# Editing a minibinder against a YCII-related protein

The target is a YCII-related domain-containing protein from Candidatus Glassbacteria.

Target sequence: MEKIEYAVILKPARENFIRTITTEESRAVEGHFEYFKMLFEKGALKYAGRCEDGYLGLAILECENEPEARALMAEDPAIASGVFEHTIKAWRTALVVERWS

Starting binder: GRIRFLSERAREEFEEFMREIREERRELLEQLPRADGAGRAEVLKALEDLPVRARVALMIATGASPYLFV

Co-folded model of the target and the binder:
Amino acid sequence: MEKIEYAVILKPARENFIRTITTEESRAVEGHFEYFKMLFEKGALKYAGRCEDGYLGLAILECENEPEARALMAEDPAIASGVFEHTIKAWRTALVVERWS
Amino acid sequence: GRIRFLSERAREEFEEFMREIREERRELLEQLPRADGAGRAEVLKALEDLPVRARVALMIATGASPYLFV
């Protein structure tokens, strides 16, 4: 019943990713964003962003437990194809503004 | 509209990257007539990927591409 927040840290699986991206990797990343938009519209994804230099991406999921968080991320095309690696950790939001921009 | 870069540094970095891409393209096109078998496939694949890299680099330099990493 109660929902838990999960931080998902995303990184490309290989170095120099942006400067050497392939057509196939670009398609996986596009699918990843479409999937994240769907999760956002459904309320499961509360925040998503990335470092400007591409060092990592951060997403905050809200779901019932860690197995659910892992199942949701396994459906991400970039994670499923191995283009992104990910780490999932239970998250405690301490501060958040009412509006970002 | 006009292209709006996030900063002067972002624009300069993008332009430098584009020069590298153009040079790589020139080198690949010089190799293509002499390549065969697996070597030819590699040259063709590299040529196919260059426009993708250029598009991605532009999206990063302008802040237009949230989909690269999230």

Nothing was measured in a lab; every structure and outcome here is a computed prediction.

## Glu20→Arg, Leu68→Thr and Phe69→Pro

The predicted effect of these three edits on affinity was strongly detrimental, and no reliable pose emerged. In the starting binder, Glu20 on helix 1 formed a salt bridge with target Arg19. In the C-terminal loop, Leu68 rested on target Ile18, and Phe69 on target Pro12, Arg50, Gly54 and Phe84. Charge reversal and lost hydrophobic bulk were both plausible causes, but could not be separated.

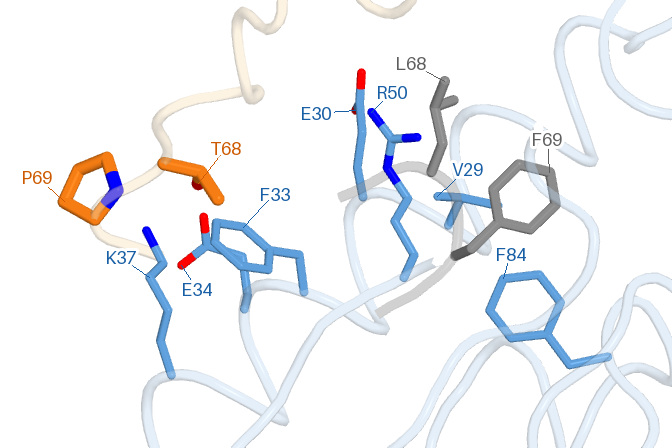
Phe69→Pro and Leu68→Thr laid onto the earlier pose near target Val29, Phe33, Arg50 and Phe84, with old side chains gray, new ones orange and target residues blue. Only one of the repeated predictions is pictured each time, with dashes for its possible hydrogen bonds; the text counts only contacts that most of the models share.

## Arg53→Gln

With the starting design as the baseline, Arg53→Gln on helix 2 raised predicted affinity, making this variant the incumbent. Glutamine kept arginine's packing against target Arg19, Thr20 and Ile21 and added a hydrogen bond to the Ile21 backbone. A neutral amide probably suited this spot because it could bond to the main chain without putting positive charge beside Arg19.

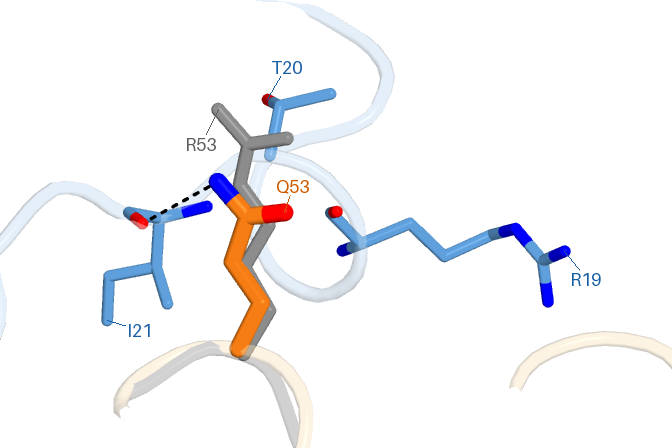
Arg53→Gln beside target Arg19, Thr20 and Ile21.

## Pro51→Glu, Val52→Thr and Ser65→Ala

The modelled consequence of this trio was strengthened binding, and all three edits were carried forward. On helix 2, Thr52 packed against target Thr23 as valine had, while its hydroxyl added a hydrogen bond. Position 51 had no lasting target contact before or after, though removing a proline may have steadied the helix. Loop position 65 only grazed target Arg50 either way.

Elsewhere, binder Glu48 traded its closeness to the like-charged target Glu24 for packing on Thr23, and binder Leu68 gained a backbone hydrogen bond to Arg50. No single edit could be credited.

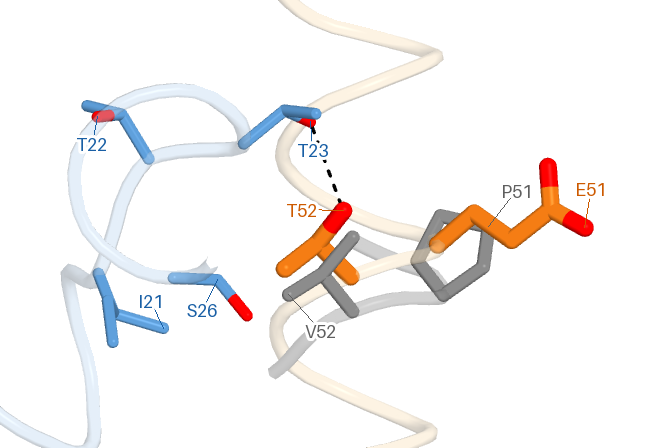
Val52→Thr and Pro51→Glu with target Ile21, Thr22, Thr23 and Ser26.

## Val70→Trp

In summary, Val70→Trp at the binder's C-terminus was a predicted improvement and joined the incumbent. Valine had reached only target Leu10 and Gly57. Tryptophan kept those and added Pro12, Ile18, Arg50, Gly54, Leu56 and Phe84, along with a backbone hydrogen bond to His32 and a hydrogen bond to the Gly54 backbone. The indole apparently filled a largely hydrophobic pocket while satisfying its own NH.

The binder's loop also shifted. Tyr67 took over Leu68's contacts with target Ile18 and Arg50 and left Glu30, while Ala65 settled on target Phe33.

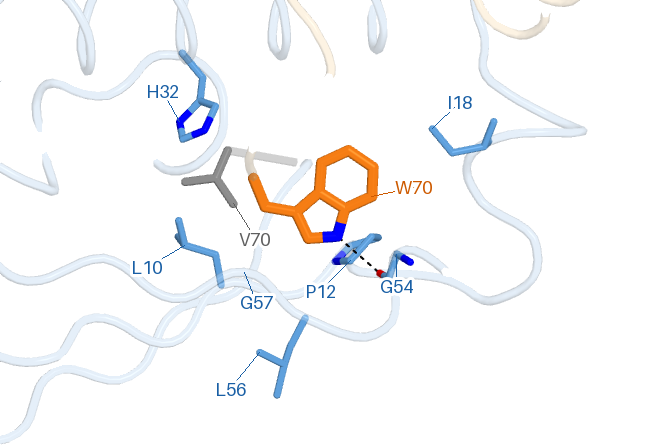
Val70→Trp among target Leu10, Pro12, Ile18, His32, Gly54, Leu56 and Gly57.

## Trp70→Leu

The expected effect of Trp70→Leu on affinity was detrimental, so tryptophan stayed. Leucine touched only target Leu10 and Arg50 and made neither hydrogen bond. Binder Val56 and Tyr67 also lost target Ile18, although Phe69 picked it up. Since valine and leucine both trailed tryptophan, hydrophobicity alone seemed insufficient for this pocket.

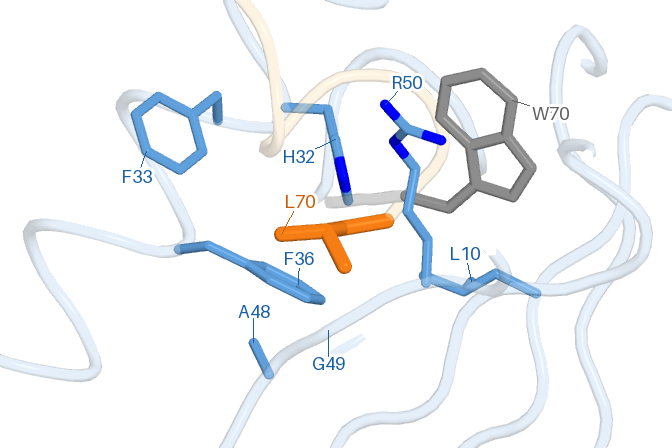
Trp70→Leu with target Leu10, His32, Phe33 and Arg50.

## Phe17→Arg, Lys45→His and Ala65→Ile

Against the incumbent, these edits sharply lowered predicted affinity and were dropped. On helix 1, Arg17 still packed against target Arg19 and gained a hydrogen bond to its backbone, but brought two positive charges together. His45 on helix 2 lost lysine's salt bridge to target Glu24, and Ile65 lost alanine's contact with target Phe33. Binder Val56, Ile60 and Tyr67 all came off target Ile18. Any of the three edits could have contributed.

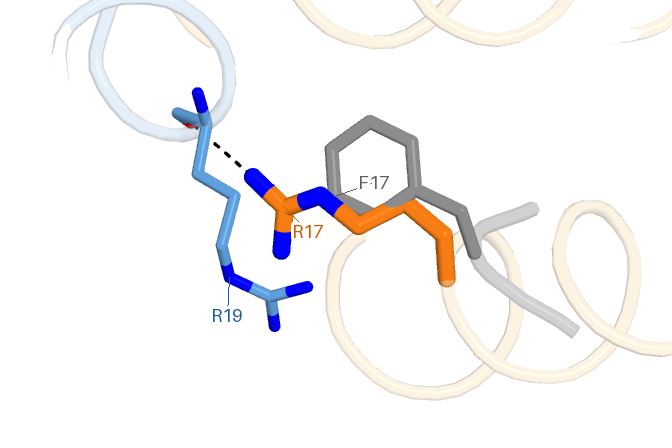
Phe17→Arg beside target Arg19.

## Arg55→Asn

The computed consequence of Arg55→Asn was weakened binding, and the incumbent stood. From helix 2, arginine had formed a salt bridge with target Glu30, whereas the shorter, uncharged asparagine made no steady contact. That missing charge pair was the likeliest cause, although the binder's loop also rearranged around target Phe33.

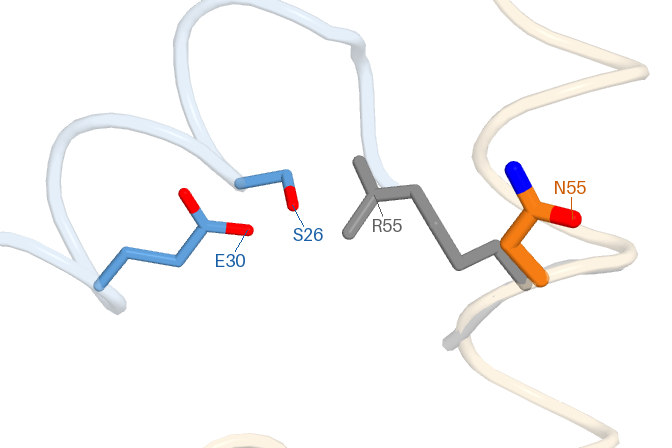
Arg55→Asn near target Ser26 and Glu30.

## Ala65→Phe

Ala65→Phe amounted to a predicted setback and was not kept. Alanine had sat against target Phe33, but the new ring found no packing, leaving only a backbone hydrogen bond to target Arg50. Binder Phe69 lost target Phe33 and Ala48 while gaining Phe84. Isoleucine had also failed to pack here, suggesting that the loop fitted best with a small residue at 65.

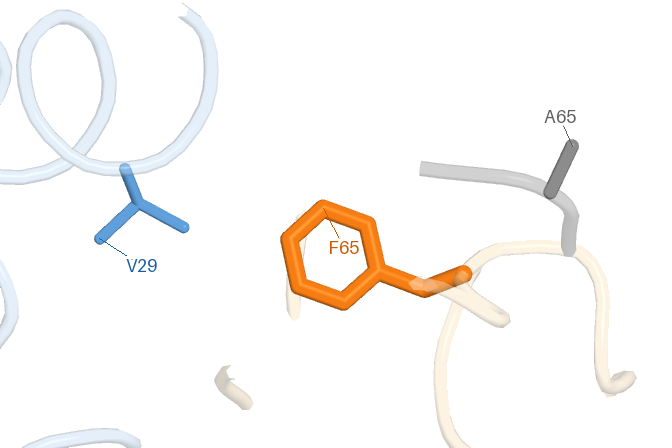
Ala65→Phe near target Val29, with the old binder laid onto the new pose.

## Thr52→Leu

The modelled effect of Thr52→Leu on affinity was severely detrimental, with no dependable pose, so threonine remained. It had both packed against and hydrogen-bonded to target Thr23. Valine had supported a pose without that bond, so leucine's greater length and different branching were probably more of a problem than the missing hydroxyl.

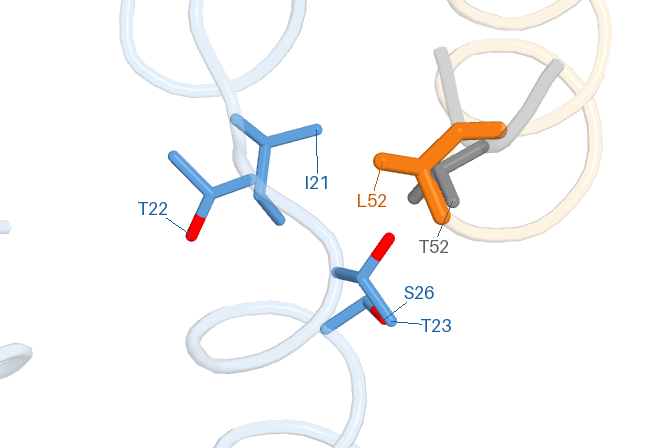
Thr52→Leu with target Ile21, Thr22, Thr23 and Ser26.

## Phe69→Leu

Relative to the incumbent, Phe69→Leu lowered predicted affinity and was set aside. Phenylalanine now lay against target His32, Phe33, Phe36, Ala48 and Gly49, its original site being occupied by binder Trp70. Leucine kept all of these except Phe33, and Trp70 lost its hydrogen bond to target Gly54. A flat ring seemed to suit this aromatic patch and may have braced its neighbor.

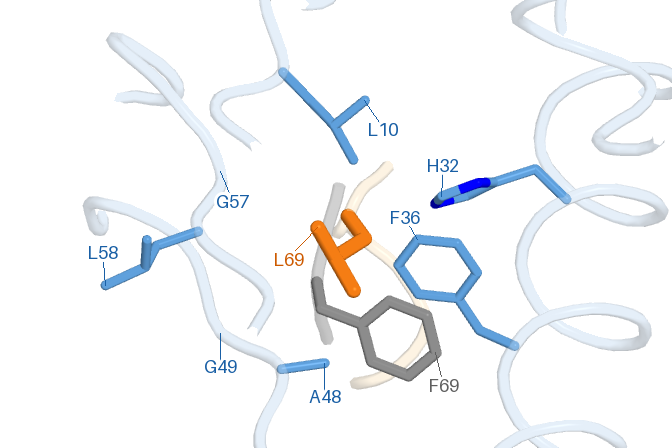
Phe69→Leu among target His32, Phe36, Ala48 and Gly49.

## Tyr67→Glu

The expected consequence of Tyr67→Glu was weaker binding, so tyrosine was retained. It had covered target Ile18 and Val29 and made a backbone hydrogen bond to Arg50. Glutamate packed only on target Phe33. Binder Phe69 took over the Arg50 bond but lost Phe33 and Phe36. A carboxylate was presumably a poor cover for this nonpolar surface.

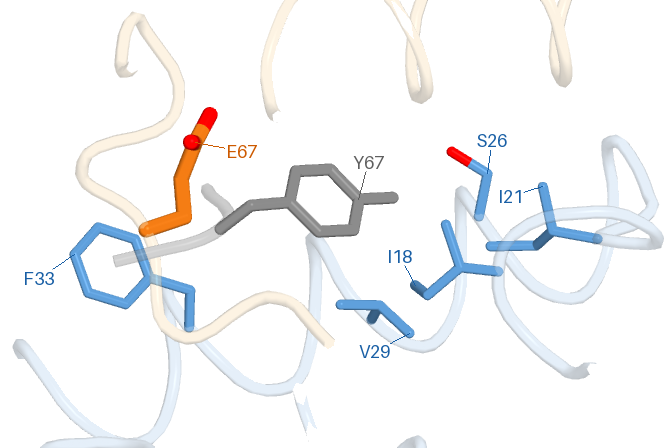
Tyr67→Glu with target Ile18, Val29 and Phe33.

## Glu48→Tyr, Asp49→Tyr and Val56→Ile

Together, these helix 2 edits were a major predicted setback, yielded no credible pose and were discarded. Glu48 had packed on target Thr23, and Val56 on target Ile18 and Ile21. Asp49 had rested on target Thr22 and hydrogen-bonded to both the backbone and side chain of Thr23, resembling a cap on the start of that helix. Bulky tyrosines may have disrupted this fit, but the individual effects were unresolved.

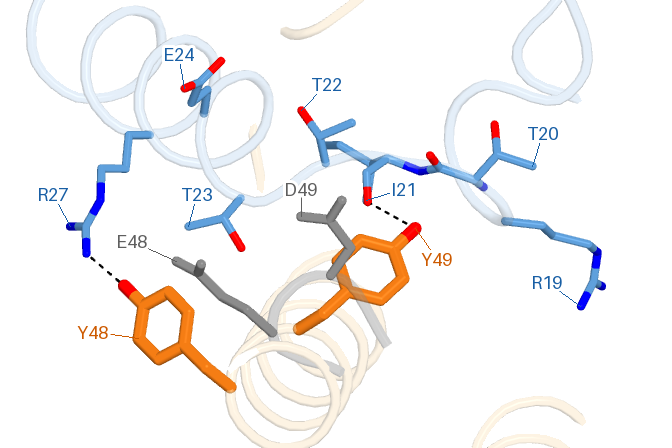
Asp49→Tyr and Glu48→Tyr near target Thr22, Thr23 and Glu24.

## Gln53→Met

The computed effect of Gln53→Met on affinity was strongly detrimental, and glutamine stayed. The variant could not be placed on the target with confidence. Methionine is similar in size but cannot donate glutamine's hydrogen bond to the target's Ile21 backbone. Arginine had held a pose without that bond, so the site may have needed polarity more generally.

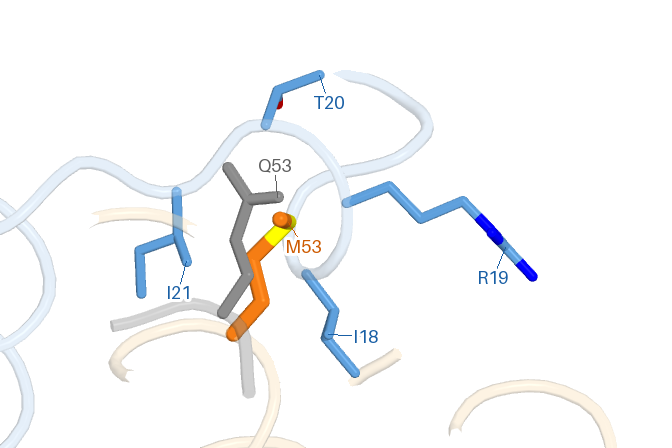
Gln53→Met beside target Ile18, Arg19, Thr20 and Ile21.

## Phe17→Tyr, Glu48→Ser and Phe69→Glu

With the incumbent as the baseline, this combination greatly lowered predicted affinity and was not adopted. Tyr17 kept its packing on target Arg19 and added a hydrogen bond to that residue's backbone, while Ser48 replaced packing on target Thr23 with hydrogen bonds. Glu69, however, lost phenylalanine's patch and merely brushed target Phe33, and binder Tyr67 lost target Ile18 and Arg50. Given the leucine result, Glu69 was the leading suspect, though it was not tested alone.

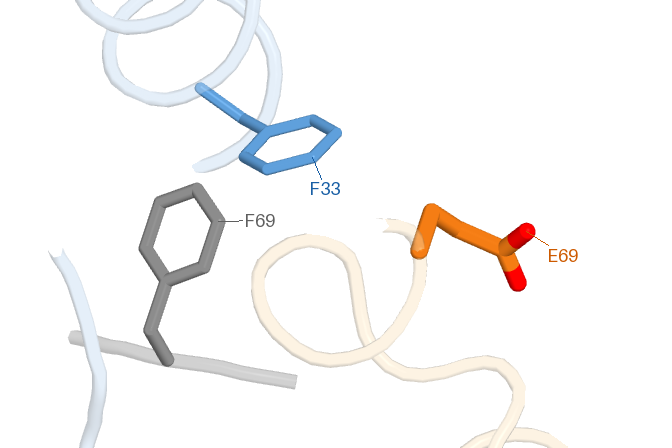
Phe69→Glu near target Phe33, with the old binder laid onto the new pose.

## Phe17→Leu, Glu20→Phe and Asp49→His

The predicted consequence of these edits was much weaker binding, with no trustworthy pose, and the incumbent held. They altered both helix 1 partners of target Arg19, removing Phe17's ring and Glu20's charge. They also replaced Asp49, the hydrogen-bond partner of target Thr23. Relieving Asp49's like-charge proximity to target Glu24 evidently did not compensate, but blame could not be divided.

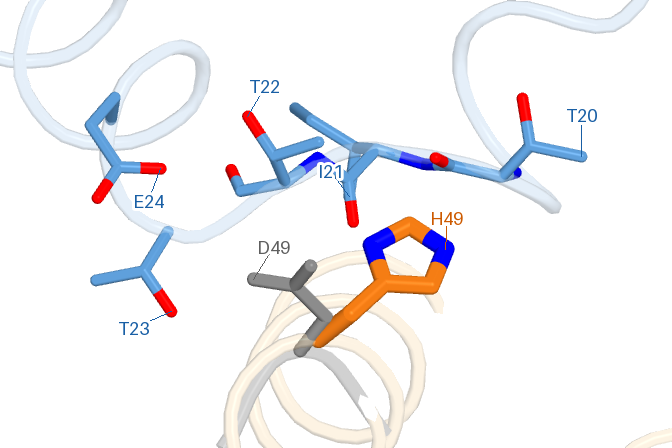
Asp49→His laid onto the earlier pose near target Thr22, Thr23 and Glu24.

## Pro66→Gly

The summary for Pro66→Gly was a modelled setback, so proline stayed. It had only skimmed target Val29, Glu30 and Phe33, and glycine skimmed Phe33 alone, so direct contacts explained little. Binder Ala65, Tyr67 and Phe69 lost target Phe33, Ile18 and Gly49, respectively. Proline may have stiffened the loop, although the first two losses also appeared in several unrelated variants.

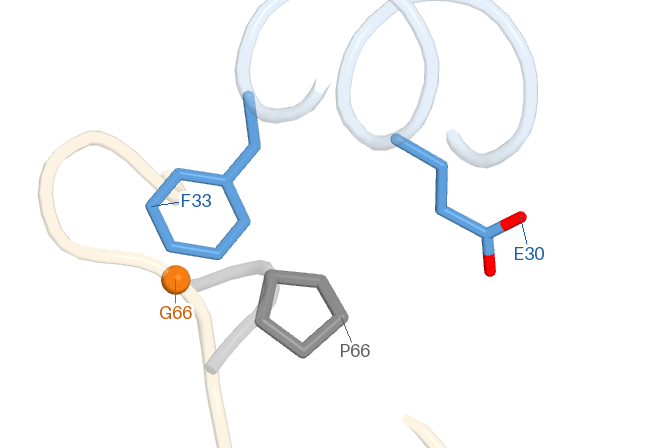
Pro66→Gly near target Glu30 and Phe33.

## The final design and what this target wants

The best design carried Pro51→Glu, Val52→Thr, Arg53→Gln, Ser65→Ala and Val70→Trp. It had a confidently modelled interface and was predicted to bind far better than the start.

Final binder: GRIRFLSERAREEFEEFMREIREERRELLEQLPRADGAGRAEVLKALEDLETQARVALMIATGAAPYLFW

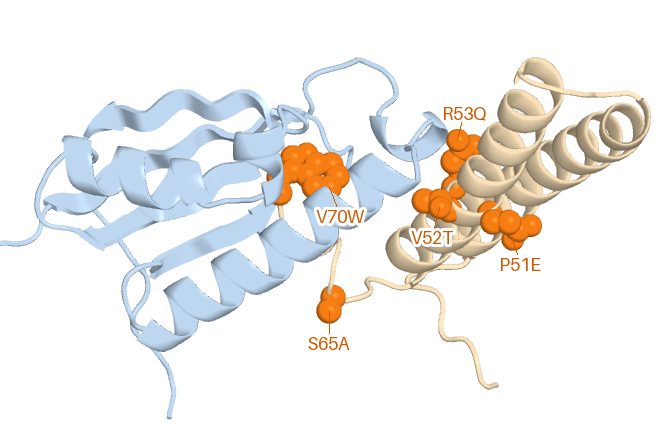
The final complex, with the target pale blue, the binder pale orange and side chains that differ from the start as orange spheres.

In the binder's C-terminal loop, the predictions favored aromatics: Trp70 in the pocket around target Leu10, Pro12 and Phe84, Phe69 against target His32, Phe33 and Phe36, and Tyr67 over target Ile18 and Val29. A small residue at 65 and proline at 66 appeared to support them.

On helix 2, they favored a compact, β-branched residue at 52 against target Thr23, glutamine at 53 for the target's Ile21 backbone, and arginine at 55 opposite target Glu30. Binder Asp49 on target Thr23, Val56 and Ile60 on Ile18, Lys45 on Glu24, and Phe17 and Glu20 on Arg19 completed the main contacts, though none was tested individually.

The predictions argued against replacing the loop's aromatics with smaller or acidic residues, adding bulk at 52 or 65, making 53 nonpolar, removing the charge at 55 or making 66 flexible.